Scientist: The target is UPF0250 protein ENK20_04230, from Gammaproteobacteria: MAGDRLELPGIEFPCDFAVKAIGPAGGGLEGEVVAVVRRHAPDLGEGAVRTRPSAGGRYLAVTVRLRARSREQLERIYRELHALESVLMVL

The starting nanobody is: QVQLVESGGGLVQAGDSLRVSCAGSGFTFSSSSMGWFRQAPGKEREFVASIFPDGDAYYADSVRGRFTISRDNAESMMYLQMNSLKPEDTAVYYCAANTRKKFIGRYSSEYDYWGQGTQVTVSS

The two are predicted to dock like this:
Amino acid sequence: MAGDRLELPGIEFPCDFAVKAIGPAGGGLEGEVVAVVRRHAPDLGEGAVRTRPSAGGRYLAVTVRLRARSREQLERIYRELHALESVLMVL
Amino acid sequence: QVQLVESGGGLVQAGDSLRVSCAGSGFTFSSSSMGWFRQAPGKEREFVASIFPDGDAYYADSVRGRFTISRDNAESMMYLQMNSLKPEDTAVYYCAANTRKKFIGRYSSEYDYWGQGTQVTVSS
Repeated sequence: MAGDRLELPGIEFPCDFAVKAIGPAGGGLEGEVVAVVRRHAPDLGEGAVRTRPSAGGRYLAVTVRLRARSREQLERIYRELHALESVLMVL
Repeated sequence: QVQLVESGGGLVQAGDSLRVSCAGSGFTFSSSSMGWFRQAPGKEREFVASIFPDGDAYYADSVRGRFTISRDNAESMMYLQMNSLKPEDTAVYYCAANTRKKFIGRYSSEYDYWGQGTQVTVSS
């Protein structure tokens, strides 16, 4: 399925990669996001997670930096993050 | 019928700035999430930036700090201000839109409407 995959021209694995999940502020978004990513990348380092509210305060952006080992690993992370009730967008 | 029309592409030198624009019609622009994608010759299309209906913006790491996405809902316009351009930014730039509440912003299949593209060429 063209267009149903993560399009990353020029990427070579393993690589450092940042995944971002955005959802409504005021919930347990960070914990849920970290749990999904750690399940697929259990070697997350100290300082791997950053959380930032949107300018209007309506949304929270959770960024998780990981050592990505394959496109398939990233795509599983993306789809599992997208499946979380608290997530509106994954980047 | 839905239309997205890009404009403002051109030939510039490395280090220059350029602003590309996208005009939307035939859908509820103000409630749609919008994005910019780009495609260089012989490469897969790649995500550049995304903007929520309320103006919250998100960027690919390769353009963060150099590019700014914005929107004017009253005029049904979206913009991409591209500063500090590099030859590797050379591509056709596409605007895209979706009405989904929940989506994977890097997946081009998540966007329902697409423009025809505007060429940006950055010479060294």

With each chain numbered sequentially, where do they meet?

Colleague: Binder CDR3 pairs with the target strand spanning L88 to V90 and touches its helix at Y78 and H82 and its N-terminal loop. CDR2 covers target I22 and M89. All structures and binding changes here are computed, with no measurement to confirm them.

Scientist: Evaluate the binder mutations Y to F at positions 58 and 107: better, worse or equivalent?

Colleague: Better, by prediction, so this becomes the baseline. F58 keeps target I22 and M89 but leaves L91. F107 trades target D4, R5 and R79 for Y78, keeping L6. Dropping hydroxyls may suit these greasy neighbours, though binder D54 also gains a salt bridge to target R58.

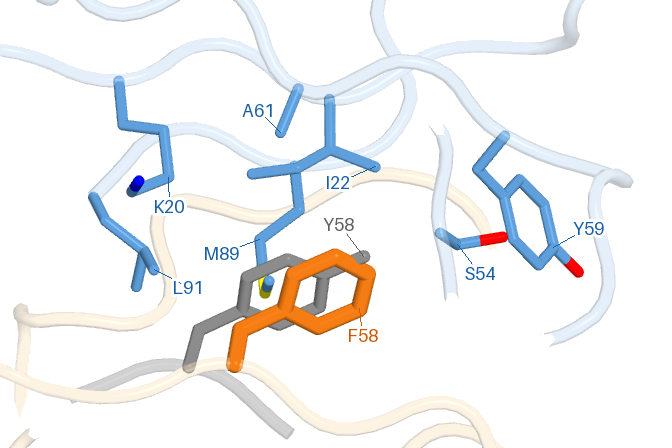
Y to F at position 58 near target I22 and M89, with the old side chain gray, the new orange and target residues blue. The close-ups each come from a single predicted structure, whose polar contacts are dashed; some don't hold up in repeat predictions, and the text doesn't count them.

Scientist: Predict the effect on complex formation of F to V at position 52 and F to D at position 58.

Colleague: It is predicted to be favoured, and both carry forward. The rings covered target I22 and M89; now V52 touches M89 and L91, and D58 touches L91. Smaller side chains may permit the accompanying shift in pose, which brings binder F37 and F47 against target E7.

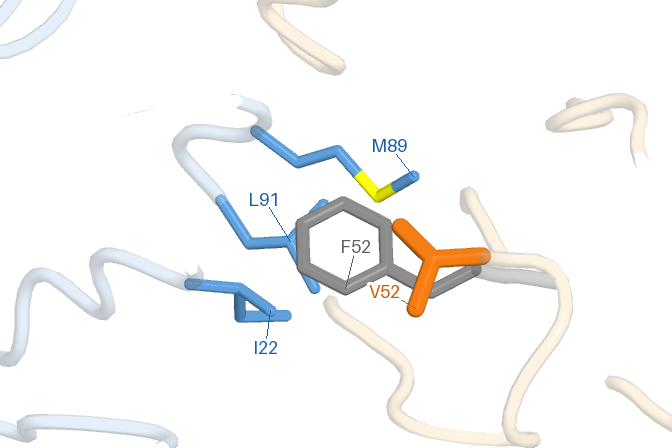
F to V at position 52 near target I22, M89 and L91, with the old binder laid onto the new pose.

Scientist: Are V to I at position 52 and I to P at position 104 neutral?

Colleague: No, they look highly detrimental, with no reliable pose predicted. I104 lay against target Y78 and H82, and proline could distort the strand-pairing stretch around it. Extra bulk at 52 might also contribute.

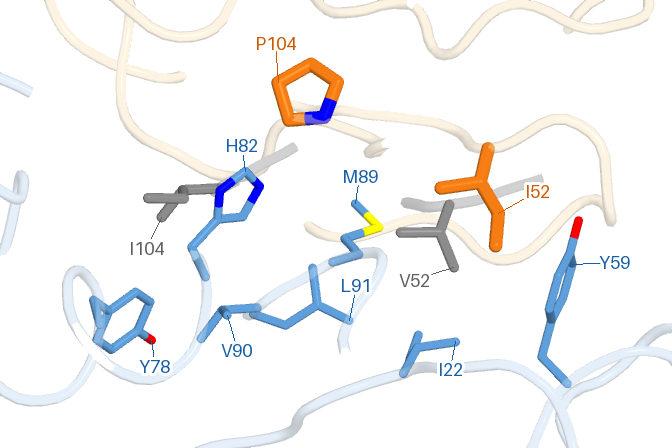
V to I at position 52 and I to P at position 104, near target M89, Y78 and H82.

Scientist: How do F to L at position 103 and S to G at position 109 change affinity?

Colleague: They probably lower it sharply. L103 keeps its backbone bonds to target L88 and V90 but loses the ring's contact with M89 and L91. G109, lacking a hydroxyl, loses hydrogen bonds to target G3 and D4, keeping only backbone pairing with G3.

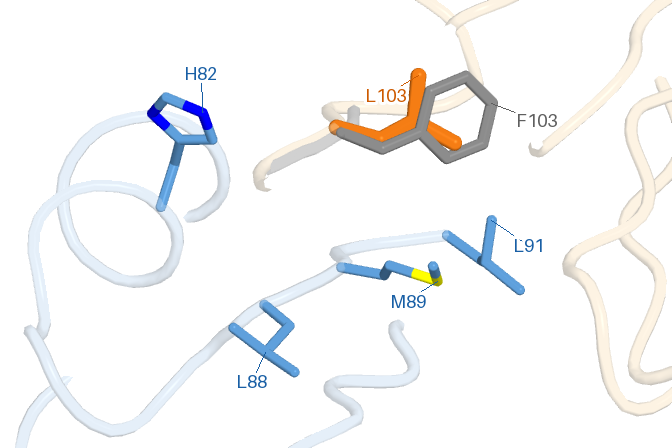
F to L at position 103, near target L88, M89 and L91.

Scientist: Do S to T at position 33, D to S at position 56 and I to F at position 104 hurt binding?

Colleague: Yes, badly in the prediction, which finds no convincing complex. Serine cannot replace D56's salt bridges to target K20 and R52, and F104 may crowd the target helix. S33 only grazed target M89.

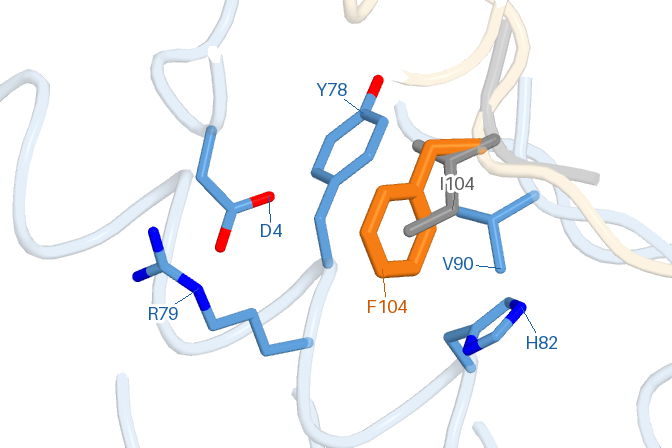
I to F at position 104, near target Y78 and H82.

Scientist: Are D to N at position 56 and A to L at position 57 expected to increase affinity?

Colleague: No, a decrease is expected. N56 hydrogen-bonds to target K20, but both salt bridges vanish. Since L57, like the alanine, hardly reaches the target, the lost charge is the likelier cause.

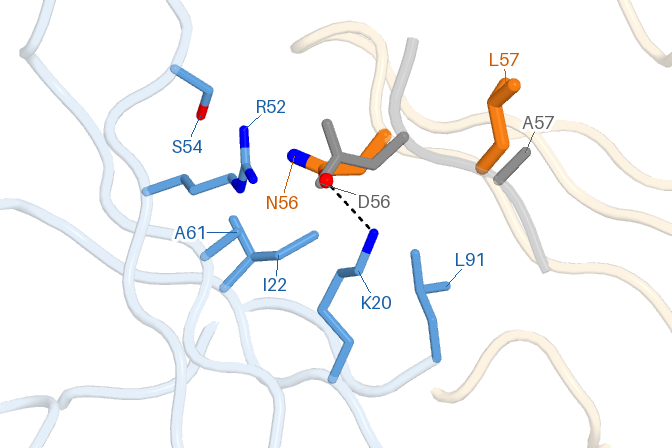
D to N at position 56 and A to L at position 57, near target K20, R52 and L91.

Scientist: Evaluate V to F at position 52, D to F at position 58 and F to I at position 107.

Colleague: A worse binder is predicted. The restored rings cover target I22 again, but the pose shifts and binder F37 and F47 leave target E7. I107 keeps target L6 while losing R5 and R79. This fits a preference for smaller residues at 52 and 58, without proving it.

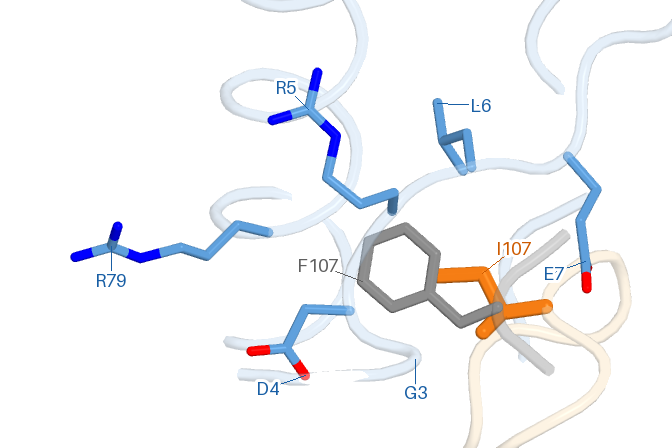
F to I at position 107, near target R5, L6 and R79.

Scientist: What happens to complex formation with K to L at position 101 and F to D at position 107?

Colleague: It is predicted to be strongly disfavoured, with no dependable pose. K101 only brushed target L88 and M89. Aspartate at 107 replaces a ring resting on target R5, L6 and R79, and may be repelled by target D4 and E7.

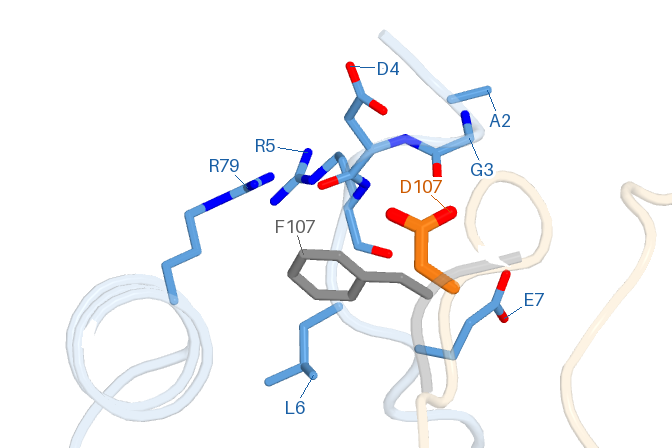
F to D at position 107 near target D4, R5 and L6, with the mutant laid onto the earlier pose.

Scientist: Are D to L at position 58 and G to N at position 105 neutral?

Colleague: No, the prediction is much weaker binding. L58 still touches target L91, and N105 reaches it too while keeping the backbone bond to target V90. Binder F103 loses that L91 contact. A polar amide may suit this greasy spot poorly, but the contacts don't explain so large a drop.

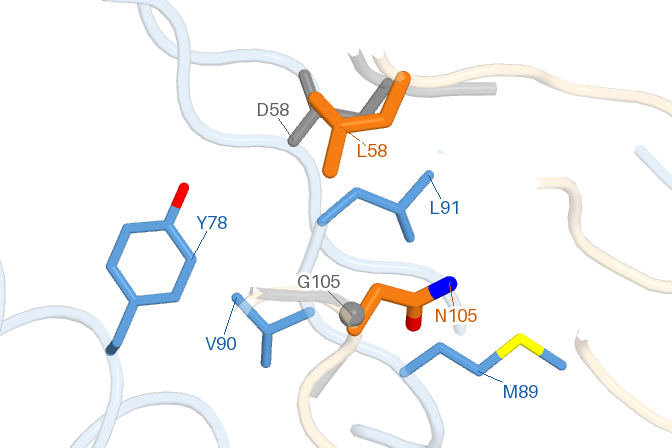
G to N at position 105 and D to L at position 58, near target V90 and L91.

Scientist: How do K to Y at position 102 and R to K at position 106 affect affinity?

Colleague: They probably cut it severely, and no clear pose emerges. K102 hydrogen-bonded to the backbone of target H82, L84 and V87, apparently capping the helix end as tyrosine could not. R106 bonded to target E7's backbone, so its replacement may matter too.

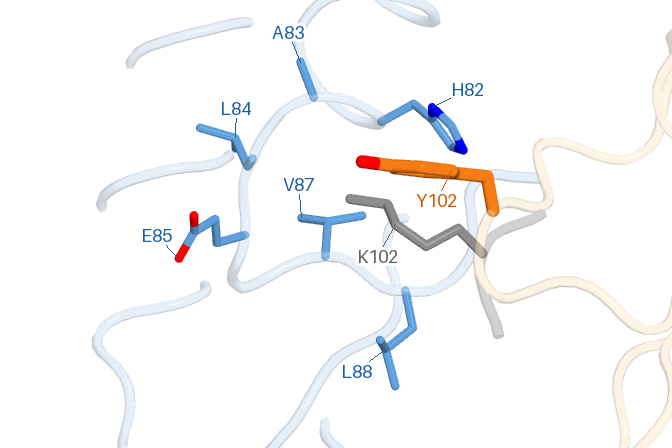
K to Y at position 102 near target H82, L84 and V87, with the mutant laid onto the earlier pose.

Scientist: Is binding hurt by K to G at position 101, F to H at position 103 and I to Y at position 104?

Colleague: Yes, heavily by prediction, leaving the placement uncertain. Histidine is more polar than the ring that met target M89 and L91, tyrosine may crowd target Y78 and H82, and glycine could loosen the loop.

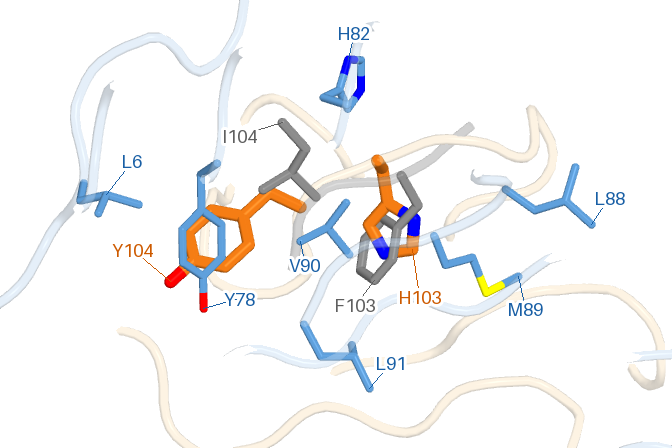
I to Y at position 104 and F to H at position 103, near target Y78, H82 and M89.

Scientist: Should affinity rise with F to I at position 103, G to L at position 105 and F to I at position 107?

Colleague: Yes, an increase is expected, making this the baseline. I103 keeps the strand pairing and target M89 but gives up L91. L105 adds a hydrophobic side chain against both, plausibly filling space the ring vacated. I107 lies on target D4 and R5, and binder D61 and S62 gain backbone bonds to target P9. No single mutation can take the credit.

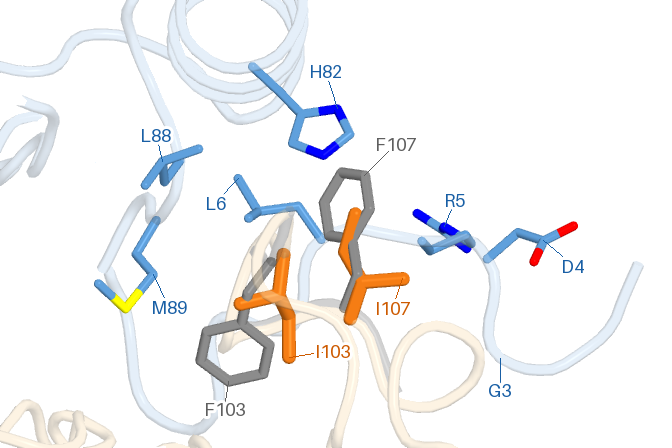
F to I at positions 103 and 107, near target M89, D4 and R5.

Scientist: Evaluate D to F at position 58, K to V at position 101 and R to K at position 106.

Colleague: Far worse, the prediction says, with no credible pose. F58 puts bulk back beside target L91, V101 removes a charge at the interface's edge, and K106 shortens the side chain along target L6 and L8. Their effects can't be separated here.

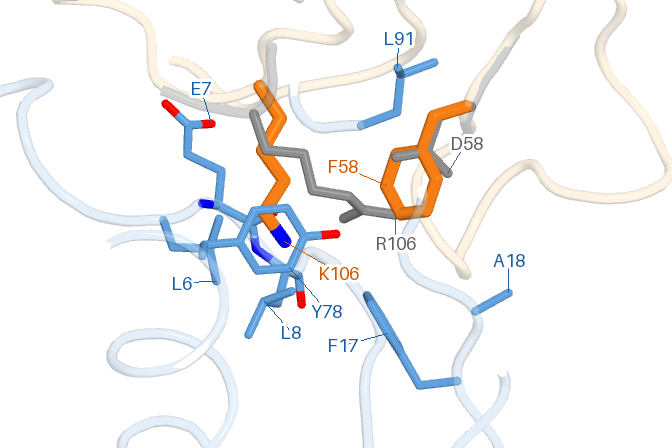
R to K at position 106 and D to F at position 58 near target E7 and L91, with the mutant laid onto the earlier pose.

Scientist: Predict the effect of I to W at position 103, L to P at position 105 and S to D at position 108.

Colleague: Complex formation is predicted to suffer greatly, and no pose stands out. Proline lacks the backbone NH for pairing with target V90, tryptophan may be too large beside target M89, and aspartate puts like charge where S108 hydrogen-bonded to target E7.

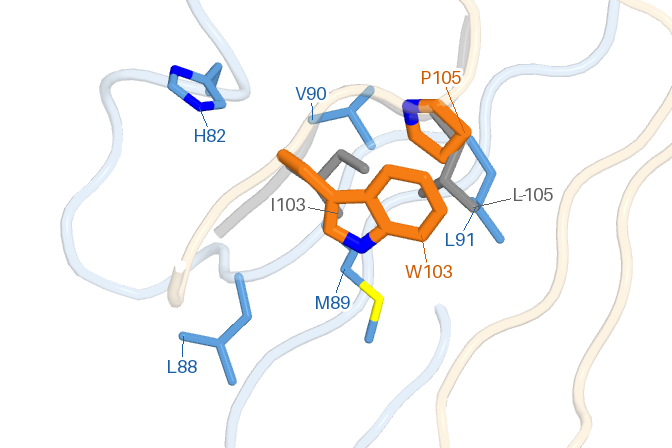
I to W at position 103 and L to P at position 105, near target M89 and V90.

Scientist: Are S to P at position 33 and R to K at position 106 neutral?

Colleague: Yes, about neutral by prediction, so the baseline stays. P33 sits closer against target M89. K106 loses one hydrogen bond to target E7 but keeps the backbone pairing and contacts with L6 and L8. Lysine seems tolerable, suggesting that its companion mutations drove the earlier losses.

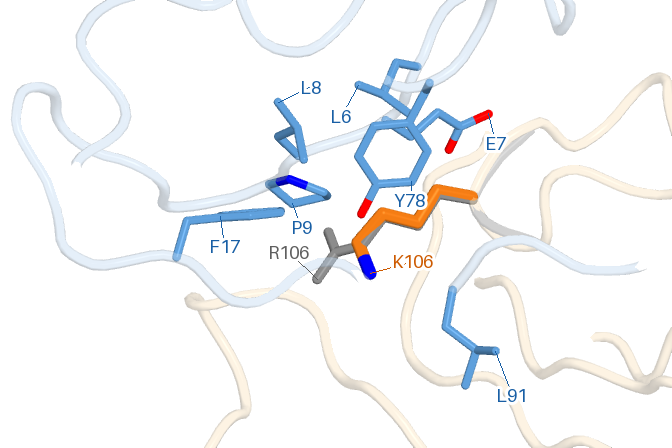
R to K at position 106, near target L6, E7 and L8.

Scientist: How is affinity changed by I to L at positions 103 and 104, with L to R at position 105?

Colleague: It probably falls steeply, with no trustworthy pose. Arginine brings charge against hydrophobic target M89 and L91. The leucines also lack isoleucine's beta branching, which favours an extended strand.

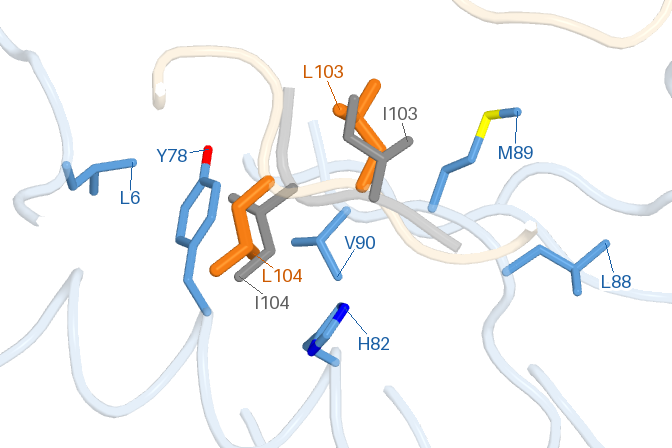
I to L at positions 104 and 103, near target Y78, H82 and M89.

Scientist: Do D to S at position 56 and R to Y at position 106 hurt?

Colleague: Yes, a large loss is predicted, and the binder cannot be placed reliably. Serine again removes the charge facing target K20 and R52, while a stiff ring may fit poorly along target L6 to L8.

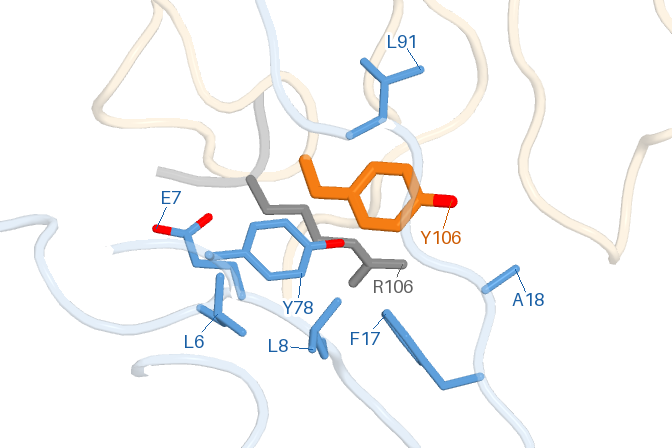
R to Y at position 106, near target L6, E7 and L8.

Scientist: Is an affinity gain expected from L to F at position 105 and R to L at position 106?

Colleague: No, a large decrease is expected. F105 keeps leucine's contacts, and L106 adds target Y78 and L91 but loses a hydrogen bond to E7. Binder F47 also loses its bond to target E7 and contact with P9. The extra hydrophobic contact apparently does not compensate.

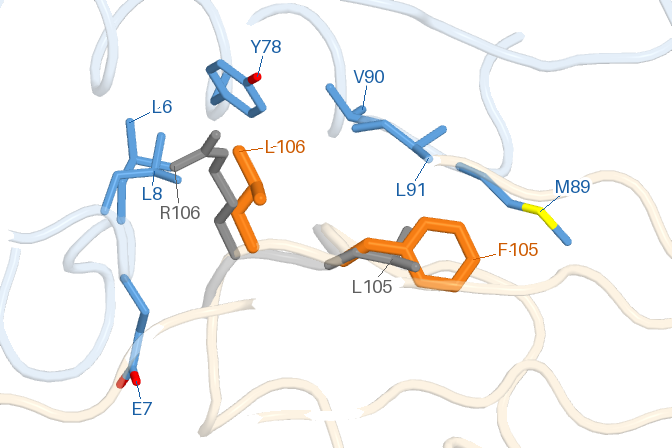
R to L at position 106 and L to F at position 105, near target E7, Y78 and L91.

Scientist: Which design is best overall, and what does this target want?

Colleague: The mutant carrying V52, D58, I103, L105 and I107, predicted to bind far better than the start, with a confident interface: QVQLVESGGGLVQAGDSLRVSCAGSGFTFSSSSMGWFRQAPGKEREFVASIVPDGDADYADSVRGRFTISRDNAESMMYLQMNSLKPEDTAVYYCAANTRKKIILRISSEYDYWGQGTQVTVSS

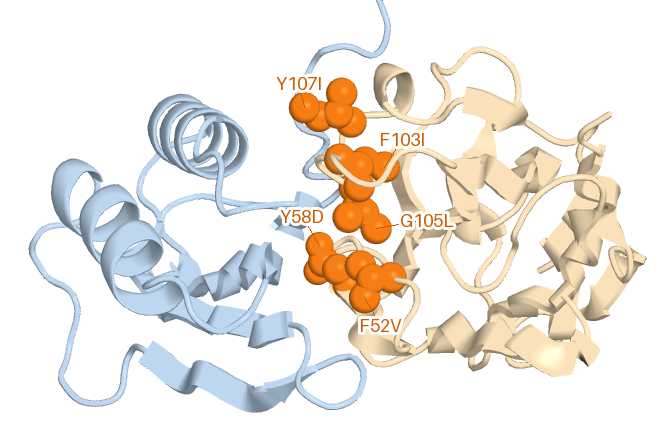
The final complex, with the target pale blue, the binder pale orange and side chains differing from the start as orange spheres.

Colleague: The predictions favor a CDR3 that pairs with target L88 and V90, with binder I103 and L105 covering M89 and L91, and I104 against the helix. They favor lysine at 102 for the helix end, a long basic residue at 106, a hydrophobe at 107, and serines at 108 and 109 to bond with the target's N-terminal loop. In CDR2, they favor compact residues at 52 and 58 and aspartate at 56, facing target K20 and R52.

They disfavor losing that charge, proline in the pairing strand, aromatics at 104 and polar side chains at 105. Because the mutations come in groups, each single-position preference remains an inference.